# Side-chain replacements in a nanobody directed at an Enterobacterales cytoplasmic protein

The target is a cytoplasmic protein from Enterobacterales.

Target sequence: MLAEIIKRCLNNDAGCKSIYHSEKIDTQAEVSIVVNLWEINGEITLLLTREDDLIPASDSVCPECWIKWEVLNAEDVGITPRYASFTSECQQNYWLKRHLPLS

Starting nanobody, numbered sequentially along the chain: QVQLVETGGGLVQPGGSLRLSCTASGFTVGDYFMNWVRQAPGKGLEWLSGIAEGDGSTYYVDSVKGRFTISRDNAKNTLYLQMNSLQPDDTAVYFCARIDNGPGAPRGNPIYWGQGTQVTVSS

Co-folded model of the target and the binder:
């Protein structure tokens, strides 16, 4: 389940090895950009690309951001879906809650 | 237009070496996270190595550490993969890839791929 490996990477759980991390602040575009690449249990390579506004437009509880998760390795390791996209952390958290079997 | 062209593949005996090249156009290789990925027959893509924008920090999957070396030449706008101690299970199509880390990346297509070059390790 893609949701399980996303949750493990977000928690830095055992077996999740960070291969690459970049965090950039673009003051001209007024955004921060994060790229993370993980290897999970030596089998799964997972890419995160995330963009946040440096100054949110309002006092929103869940300001808009852009989040994309992609499974890069194509071996059949039973990971479905192979990508997920979100436009807020609230949307991501709701999706994870729905797709995680039990916590 | 963003374009990536791999060359340098071929047939090599076990224990042999090859150097792959990836020539880029439409962007400067030193400005992006550049990567090598391979696809073995009947299998999916496997990430192998990357080189960071700017400082050029290098990253490798454990199975190729010590055998493969990623590098770039900004003057030639070219990414390289030096592959040593090749074995039959290294047989694959090898692709270079650009991963975007700038504004708009997650809203578009953050990964650009080359067409690939075949590497065959056989006696």
């Amino acid at each position: 389940m893609l949701a399980e490996i996303i949750k493990r990477c977000l928690n830095n759980d055992a077996g999740c090895k960070s291969i690459y991390h970049s965090e950039k602040i673009d003051t001209q575009a007024e955004v921060s950009i994060v790229v993370n690449l993980w290897e999970i249990n030596g089998e799964i390579t997972l890419l995160l690309t995330r963009e946040d506004d440096l100054i949110p437009a309002s006092d929103s509880v869940c300001p808009e951001c852009w989040i994309k998760w992609e499974v890069l390795n194509a071996e059949d390791v039973g990971i479905t879906p192979r990508y997920a996209s979100f436009t807020s952390e609230c949307q991501q958290n709701y999706w994870l809650k729905r797709h995680l079997p039990l916590s | 237009q963003v374009q990536l062209v791999e060359t340098g593949g071929g047939l090599v005996q076990p224990g042999g070496s090859l150097r792959l090249s990836c020539t880029a156009s439409g962007f400067t290789v030193g400005d992006y996270f550049m990567n090598w990925v391979r696809q073995a027959p009947g299998k999916g893509l496997e990430w192998l190595s990357g080189i960071a924008e700017g400082d050029g920090s290098t990253y490798y999957v454990d199975s190729v550490k010590g055998r493969f070396t990623i590098s770039r030449d900004n003057a030639k706008n070219t990414l390289y993969l030096q592959m040593n101690s090749l074995q039959p299970d290294d047989t694959a199509v090898y692709f270079c890839a650009r991963i975007d880390n700038g504004p708009g990346a997650p809203r578009g297509n953050p990964i650009y791929w080359g067409q690939g070059t075949q590497v065959t390790v056989s006696s």

All structures here are generated by a model, and all effects on binding are predicted from them rather than measured.

## Trial 1: E53S

For E53S, in the binder's CDR2, the predicted direction of binding is downward. Glu53 hydrogen-bonds to target Tyr20 and rests against target Lys24, whereas the serine variant cannot be placed reliably on the target. Serine is probably too short to reach these residues, and it gives up a negative charge beside the lysine. The starting design remains the incumbent, the best design so far.

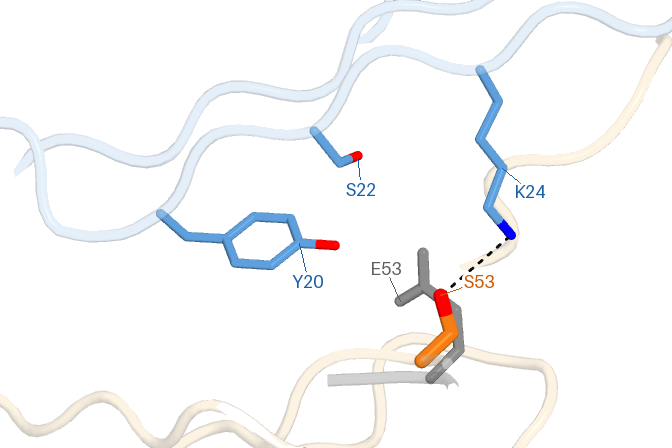
E53S beside target Tyr20, Ser22 and Lys24, with the old side chain in gray, the new one in orange and target residues in blue. Dashes in these pictures mark polar contacts in a single prediction; the description keeps to bonds found in a majority of the models.

## Trial 2: P106A

P106A, in CDR3, is expected to improve binding. Proline lies against target Thr49, Arg50, Glu51 and Trp66. Alanine keeps all but the Glu51 contact, and binder Asn101 gains a hydrogen bond to target Tyr20. Removing the proline ring may let the loop settle more favorably while keeping the side chain compact. This variant becomes the incumbent.

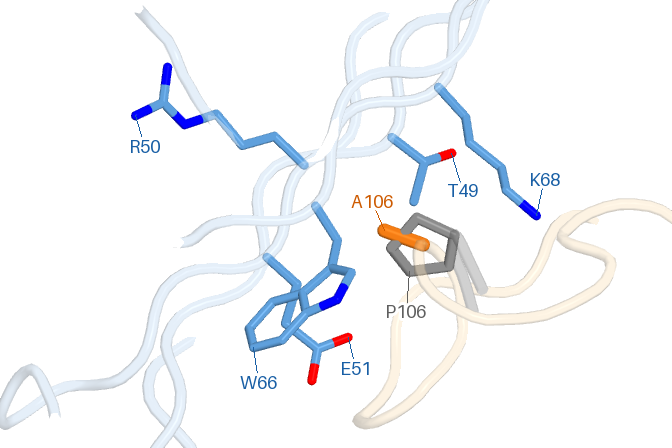
P106A among target Thr49, Arg50, Glu51 and Trp66.

## Trial 3: I99D

Relative to the incumbent, I99D is predicted to bind far worse. Ile99, in CDR3, makes a hydrophobic contact with target Leu47, and no dependable binding arrangement emerges with aspartate. A likely cause is the cost of stripping water from a carboxylate beside a nonpolar side chain. Ile99 is retained.

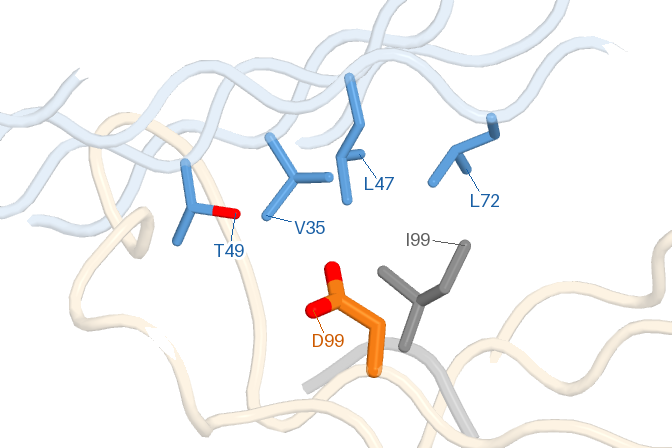
I99D laid onto the earlier design's pose, near target Val35, Leu47, Thr49 and Leu72.

## Trial 4: D100I

The computed verdict on D100I is a severely impaired binder. Asp100 of CDR3 only grazes target Val35 and Thr49, yet the placement of the isoleucine variant is uncertain. Such marginal contacts do not explain the loss, although the aspartate might help shape the loop. It stays in the design.

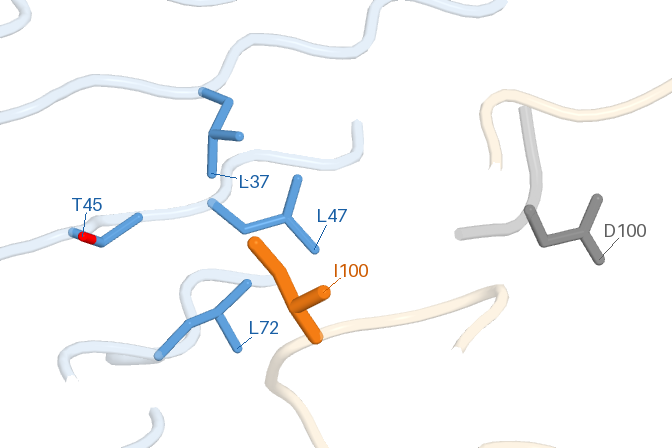
D100I superimposed on the earlier design's pose, with target Leu37, Thr45, Leu47 and Leu72.

## Trial 5: A106K

With A106K, predicted binding moves sharply downward. The binder's Ala106 fits against target Thr49, Arg50 and Trp66, while the lysine variant finds no convincing fit. A long, positively charged side chain may be hard to accommodate here, particularly near the target's arginine. The incumbent keeps alanine.

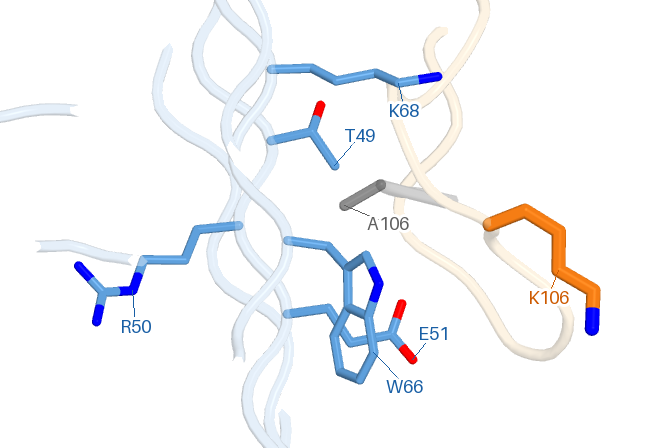
A106K laid onto the earlier design's pose, beside target Thr49, Arg50, Trp66 and Lys68.

## Trial 6: N101E

N101E, in CDR3, is expected to weaken binding. Asn101 hydrogen-bonds to target Tyr20 and Lys24. Glutamate bonds to target Tyr20 and Ser22, touches Val35 and forms a salt bridge with Lys24, while binder Leu45 gains contacts with target Asn73 and Ala74. However, binder Phe33 loses its contact with target Leu37, binder Tyr59 its contact with target Ile19, and binder Glu53 its hydrogen bond to target Tyr20. These losses seem to outweigh the gains, and Asn101 is kept.

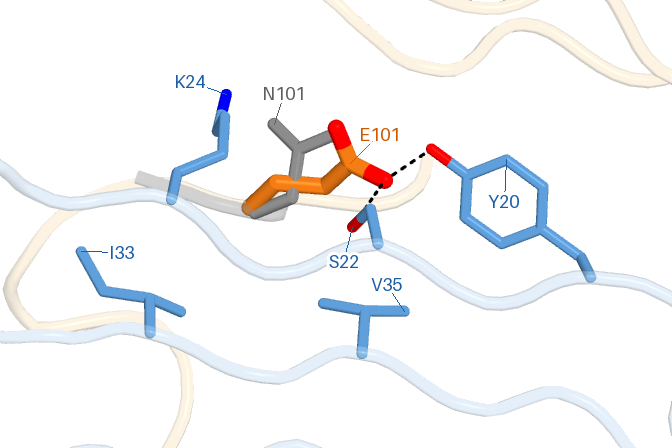
N101E with target Tyr20, Ser22, Lys24 and Val35.

## Trial 7: A105V

Compared with the incumbent, A105V is predicted to bind better. Ala105 of CDR3 scarcely reaches target Thr49 and Glu51. Valine sits against Thr49, and its backbone hydrogen-bonds to Glu51. The backbone of binder Ala106 now also bonds to that glutamate, and binder Asn101 gains a bond to target Ser22. The modest added bulk plausibly fills a gap and steadies the loop. Val105 is carried forward with Ala106.

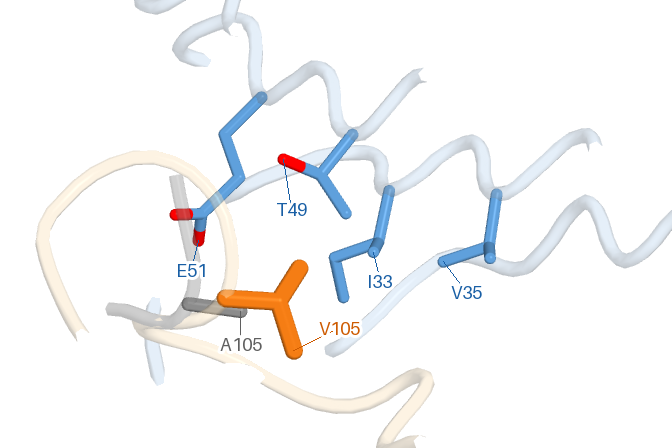
A105V near target Ile33, Val35, Thr49 and Glu51.

## Trial 8: V105W

The V105W variant is modelled as a greatly impaired binder. Valine engages target Thr49 and Glu51, but with tryptophan the complex has no well-defined arrangement. Taken with the alanine result, this suggests a space large enough for a small branched side chain and too small for an indole ring. Val105 stays.

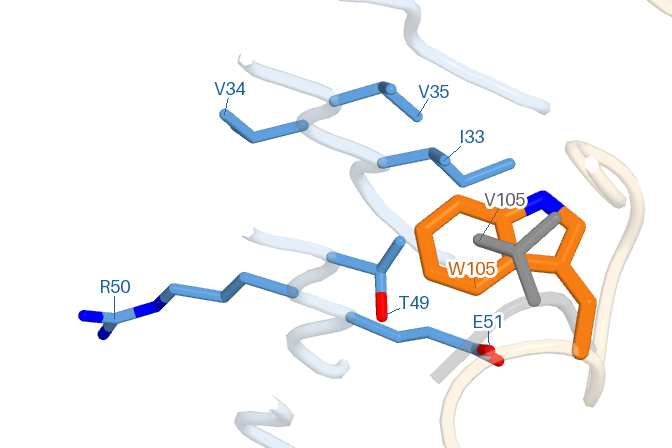
V105W with target Ile33, Val35, Thr49 and Glu51.

## Trial 9: A106P

For A106P, which restores the starting residue, the predicted change in binding is steeply downward. Proline touches the same target residues as alanine, and a backbone hydrogen bond to target Lys68 appears. Binder positions 105 and 106, however, lose their backbone bonds to target Glu51, and binder Asn101 loses its bond to target Tyr20. Proline has no amide hydrogen to donate and restricts the backbone, which probably accounts for the loss. The incumbent is unchanged.

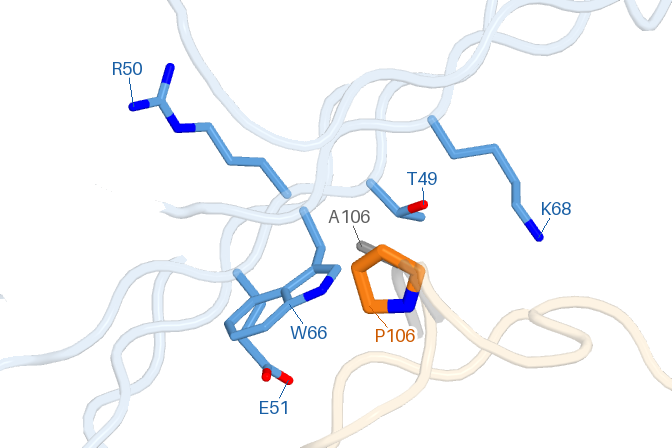
A106P beside target Thr49, Glu51, Trp66 and Lys68.

## Trial 10: G104R

G104R, in CDR3, is expected to weaken binding greatly. Arginine preserves glycine's backbone hydrogen bond to target Glu51 but forms no salt bridge with it. Binder Val105 and Ala106 lose their backbone bonds to that glutamate, and framework Trp47 loses contact with target Thr45. Glycine may permit a turn that arginine distorts, and it is retained.

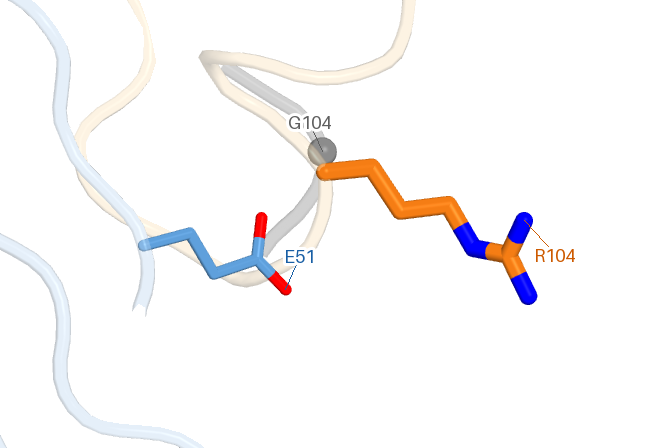
G104R and target Glu51.

## Trial 11: N101H

Set against the incumbent, N101H is predicted to bind worse. Histidine still lies against target Lys24 and Val35, but it lacks the asparagine's hydrogen bonds to target Tyr20, Ser22 and Lys24. New packing by binder Tyr59 and Pro110 apparently does not make up for this polar network. The replacement is discarded.

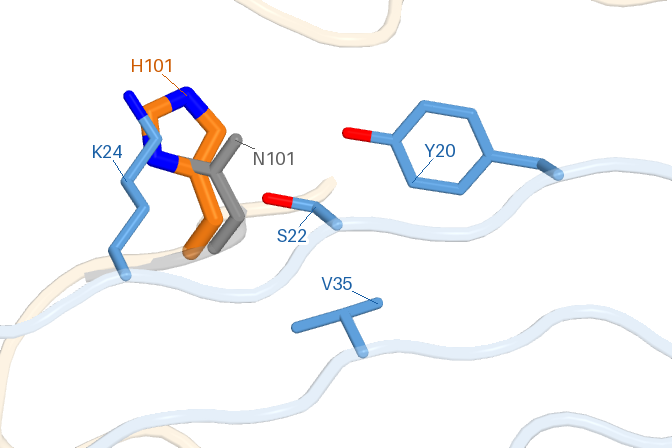
N101H among target Tyr20, Ser22, Lys24 and Val35.

## Trial 12: A106Q

The prediction for A106Q is a much poorer binder. Glutamine hydrogen-bonds to target Thr49 and to the backbones of Thr49 and Trp66, and it reaches target Ile67. It gives up alanine's packing and backbone bond with target Glu51, while binder Glu53 no longer rests on target Tyr20. The longer side chain may win its new bonds at the expense of the loop's fit around Glu51. Ala106 remains.

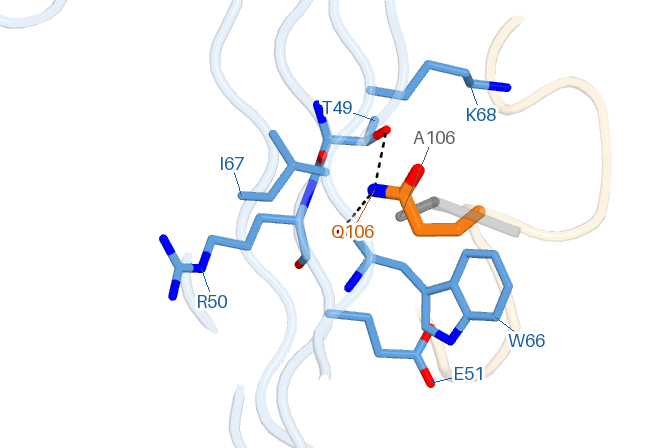
A106Q with target Thr49, Glu51, Trp66 and Ile67.

## Trial 13: N101Y

N101Y sends predicted binding sharply downward. The binder's asparagine bonds to target Tyr20, Ser22 and Lys24, whereas the tyrosine variant yields no trustworthy model of the complex. An aromatic ring is probably too bulky to present a polar group at the same spot. The incumbent stands.

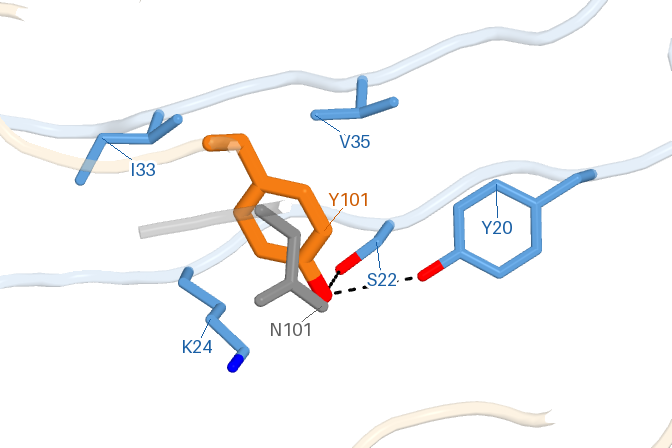
N101Y near target Tyr20, Ser22, Lys24 and Ile33.

## Trial 14: N101E

N101E, now tried with Val105 present, is expected to weaken binding. Glutamate keeps the hydrogen bonds to target Tyr20 and Ser22, and both it and binder Glu53 form salt bridges with target Lys24. Yet binder Ala52 and Glu53 lose their hold on target Tyr20, although binder Tyr59 gains contact there. The Glu53 hydrogen bond to that tyrosine disappears in both trials of this replacement, suggesting that it matters more than extra charge pairing. Asn101 is again retained.

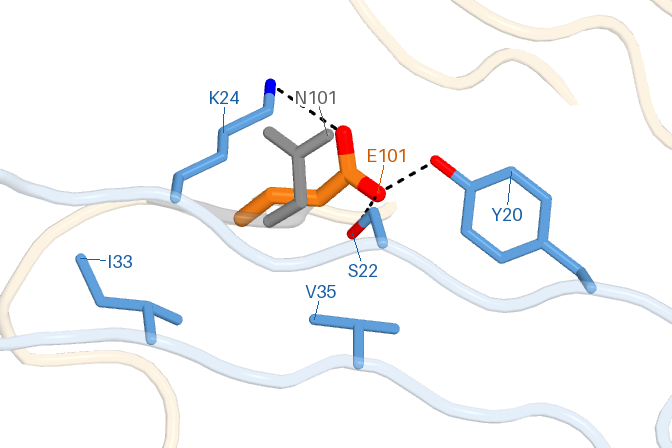
N101E beside target Tyr20, Ser22, Lys24 and Val35.

## Trial 15: I111N

With the incumbent as reference, I111N is computed to bind far worse. Ile111 of CDR3 leans on target Leu47, and the asparagine variant cannot be positioned with any certainty. As at binder position 99, a polar side chain appears to be a poor partner for this leucine, here even without a charge. Ile111 is kept.

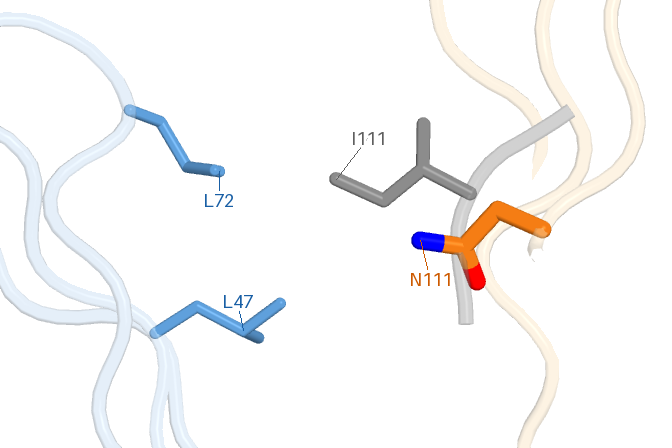
I111N with target Leu47 and Leu72.

## Trial 16: F33Y

The computed verdict on F33Y, in CDR1, is an improved binder. Phenylalanine contacts target Tyr20 and Leu37, while tyrosine contacts target Ile19 and Tyr20. Binder Val105 gains a backbone hydrogen bond to target Lys68, though binder Asn101 loses its contacts with target Ser22 and Val35. The new hydroxyl shows no hydrogen bond to the target, so the benefit may come from a small adjustment in packing. Tyr33 joins Val105 and Ala106 in the incumbent.

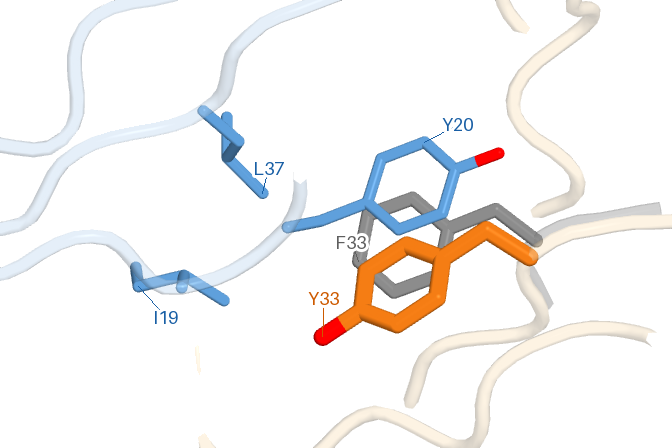
F33Y beside target Ile19, Tyr20 and Leu37.

## Trial 17: A106P

For A106P in the Tyr33 design, the predicted direction of binding is strongly downward. Proline preserves alanine's packing but cannot donate its backbone hydrogen bond to target Glu51. Binder Val105 also loses contact with Glu51, binder Ala52 with target Tyr20, and framework Gly44 with target Asp76. Alanine is favored over proline in every background tried, consistent with a need for a free backbone amide, and it stays.

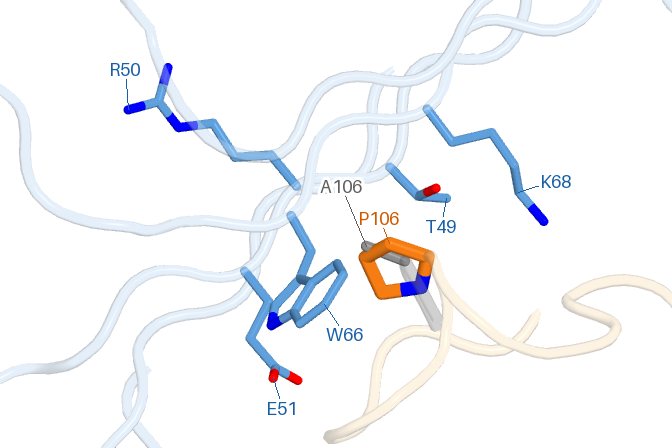
A106P among target Thr49, Arg50, Glu51 and Trp66.

## Trial 18: A106K

A106K, made in the same incumbent, is expected to weaken binding severely. This time the lysine can be placed, against target Glu51 and Trp66, but it lacks alanine's contacts with target Thr49 and Arg50 and the backbone bond to Glu51. Binder Val105 likewise ceases to pack against that glutamate. Since neutral glutamine also fares badly, size seems a likelier cause than charge alone. The replacement is not adopted.

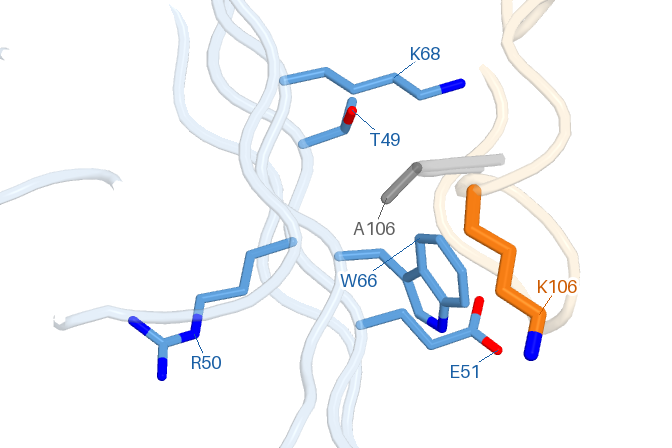
A106K with target Thr49, Arg50, Glu51 and Trp66.

## Trial 19: E53Y

Relative to the incumbent, E53Y is predicted to bind far worse. Glu53 both touches and hydrogen-bonds to target Tyr20, whereas tyrosine bonds to target Ser22 instead. Binder Ala52 loses contact with Tyr20, and binder Asn101 and Gly44 lose their bonds to target Lys24 and Asp76, respectively. Together with the serine result, this suggests that a hydroxyl cannot stand in for a suitably placed carboxylate. Glu53 is retained.

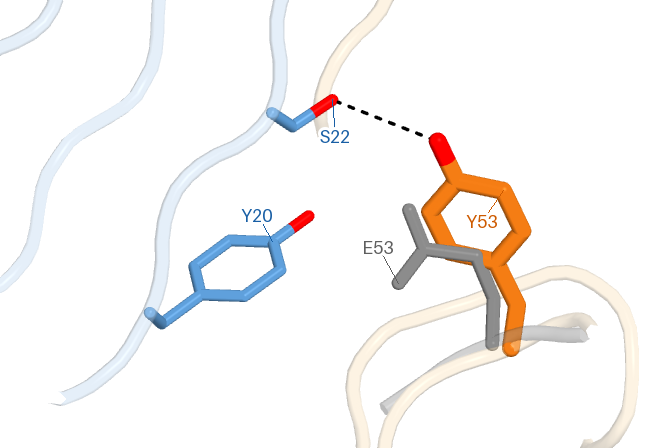
E53Y near target Tyr20 and Ser22.

## The final design and the target's preferences

The best design overall is that of trial 16. It carries F33Y, A105V and P106A and is predicted to bind far better than the starting nanobody, with a confidently modelled interface.

Final sequence: QVQLVETGGGLVQPGGSLRLSCTASGFTVGDYYMNWVRQAPGKGLEWLSGIAEGDGSTYYVDSVKGRFTISRDNAKNTLYLQMNSLQPDDTAVYFCARIDNGPGVARGNPIYWGQGTQVTVSS

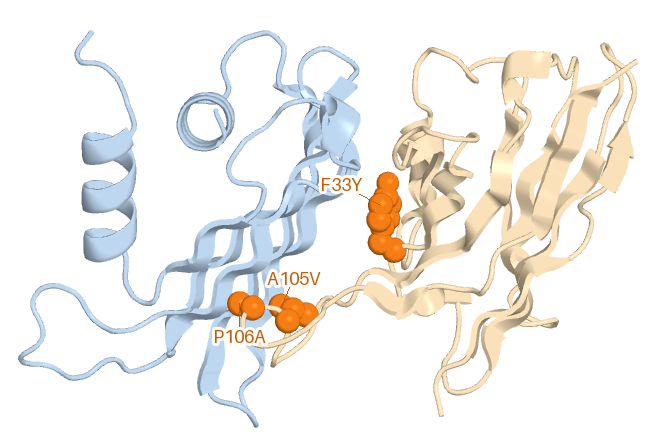
The whole final complex, with the target in pale blue, the binder in pale orange and the side chains changed by F33Y, A105V and P106A as orange spheres.

CDR3 carries much of the modelled interface. The backbones of binder Gly104 and Ala106 hydrogen-bond to target Glu51, and binder Arg107 forms a salt bridge with it, while binder Val105 and Gly108 make backbone bonds to target Lys68. Binder Pro103 lies against target Asp26, Ala29, Val31 and Ile33. Binder positions 103, 107 and 108 are not varied, so their preferences are unknown. Among the others, the predictions favor glycine at 104, a modest branched hydrophobe such as valine at 105, and alanine at 106, which is small and leaves its amide free.

Around target Tyr20 and Lys24, the predictions favor a binder with tyrosine at 33 for aromatic packing, and with glutamate at 53 and a compact, neutral asparagine at 101 for hydrogen bonding. They also favor hydrophobic side chains at binder positions 99 and 111, near target Leu47, and aspartate at 100 despite its minimal contact.

The predictions disfavor long or bulky side chains at binder positions 104 to 106, proline at 106, rings or a negative charge at 101, serine or tyrosine at 53, and polar residues at 99 and 111. They also count against adding a hydrogen bond or salt bridge when it costs the existing contacts around target Tyr20 or Glu51.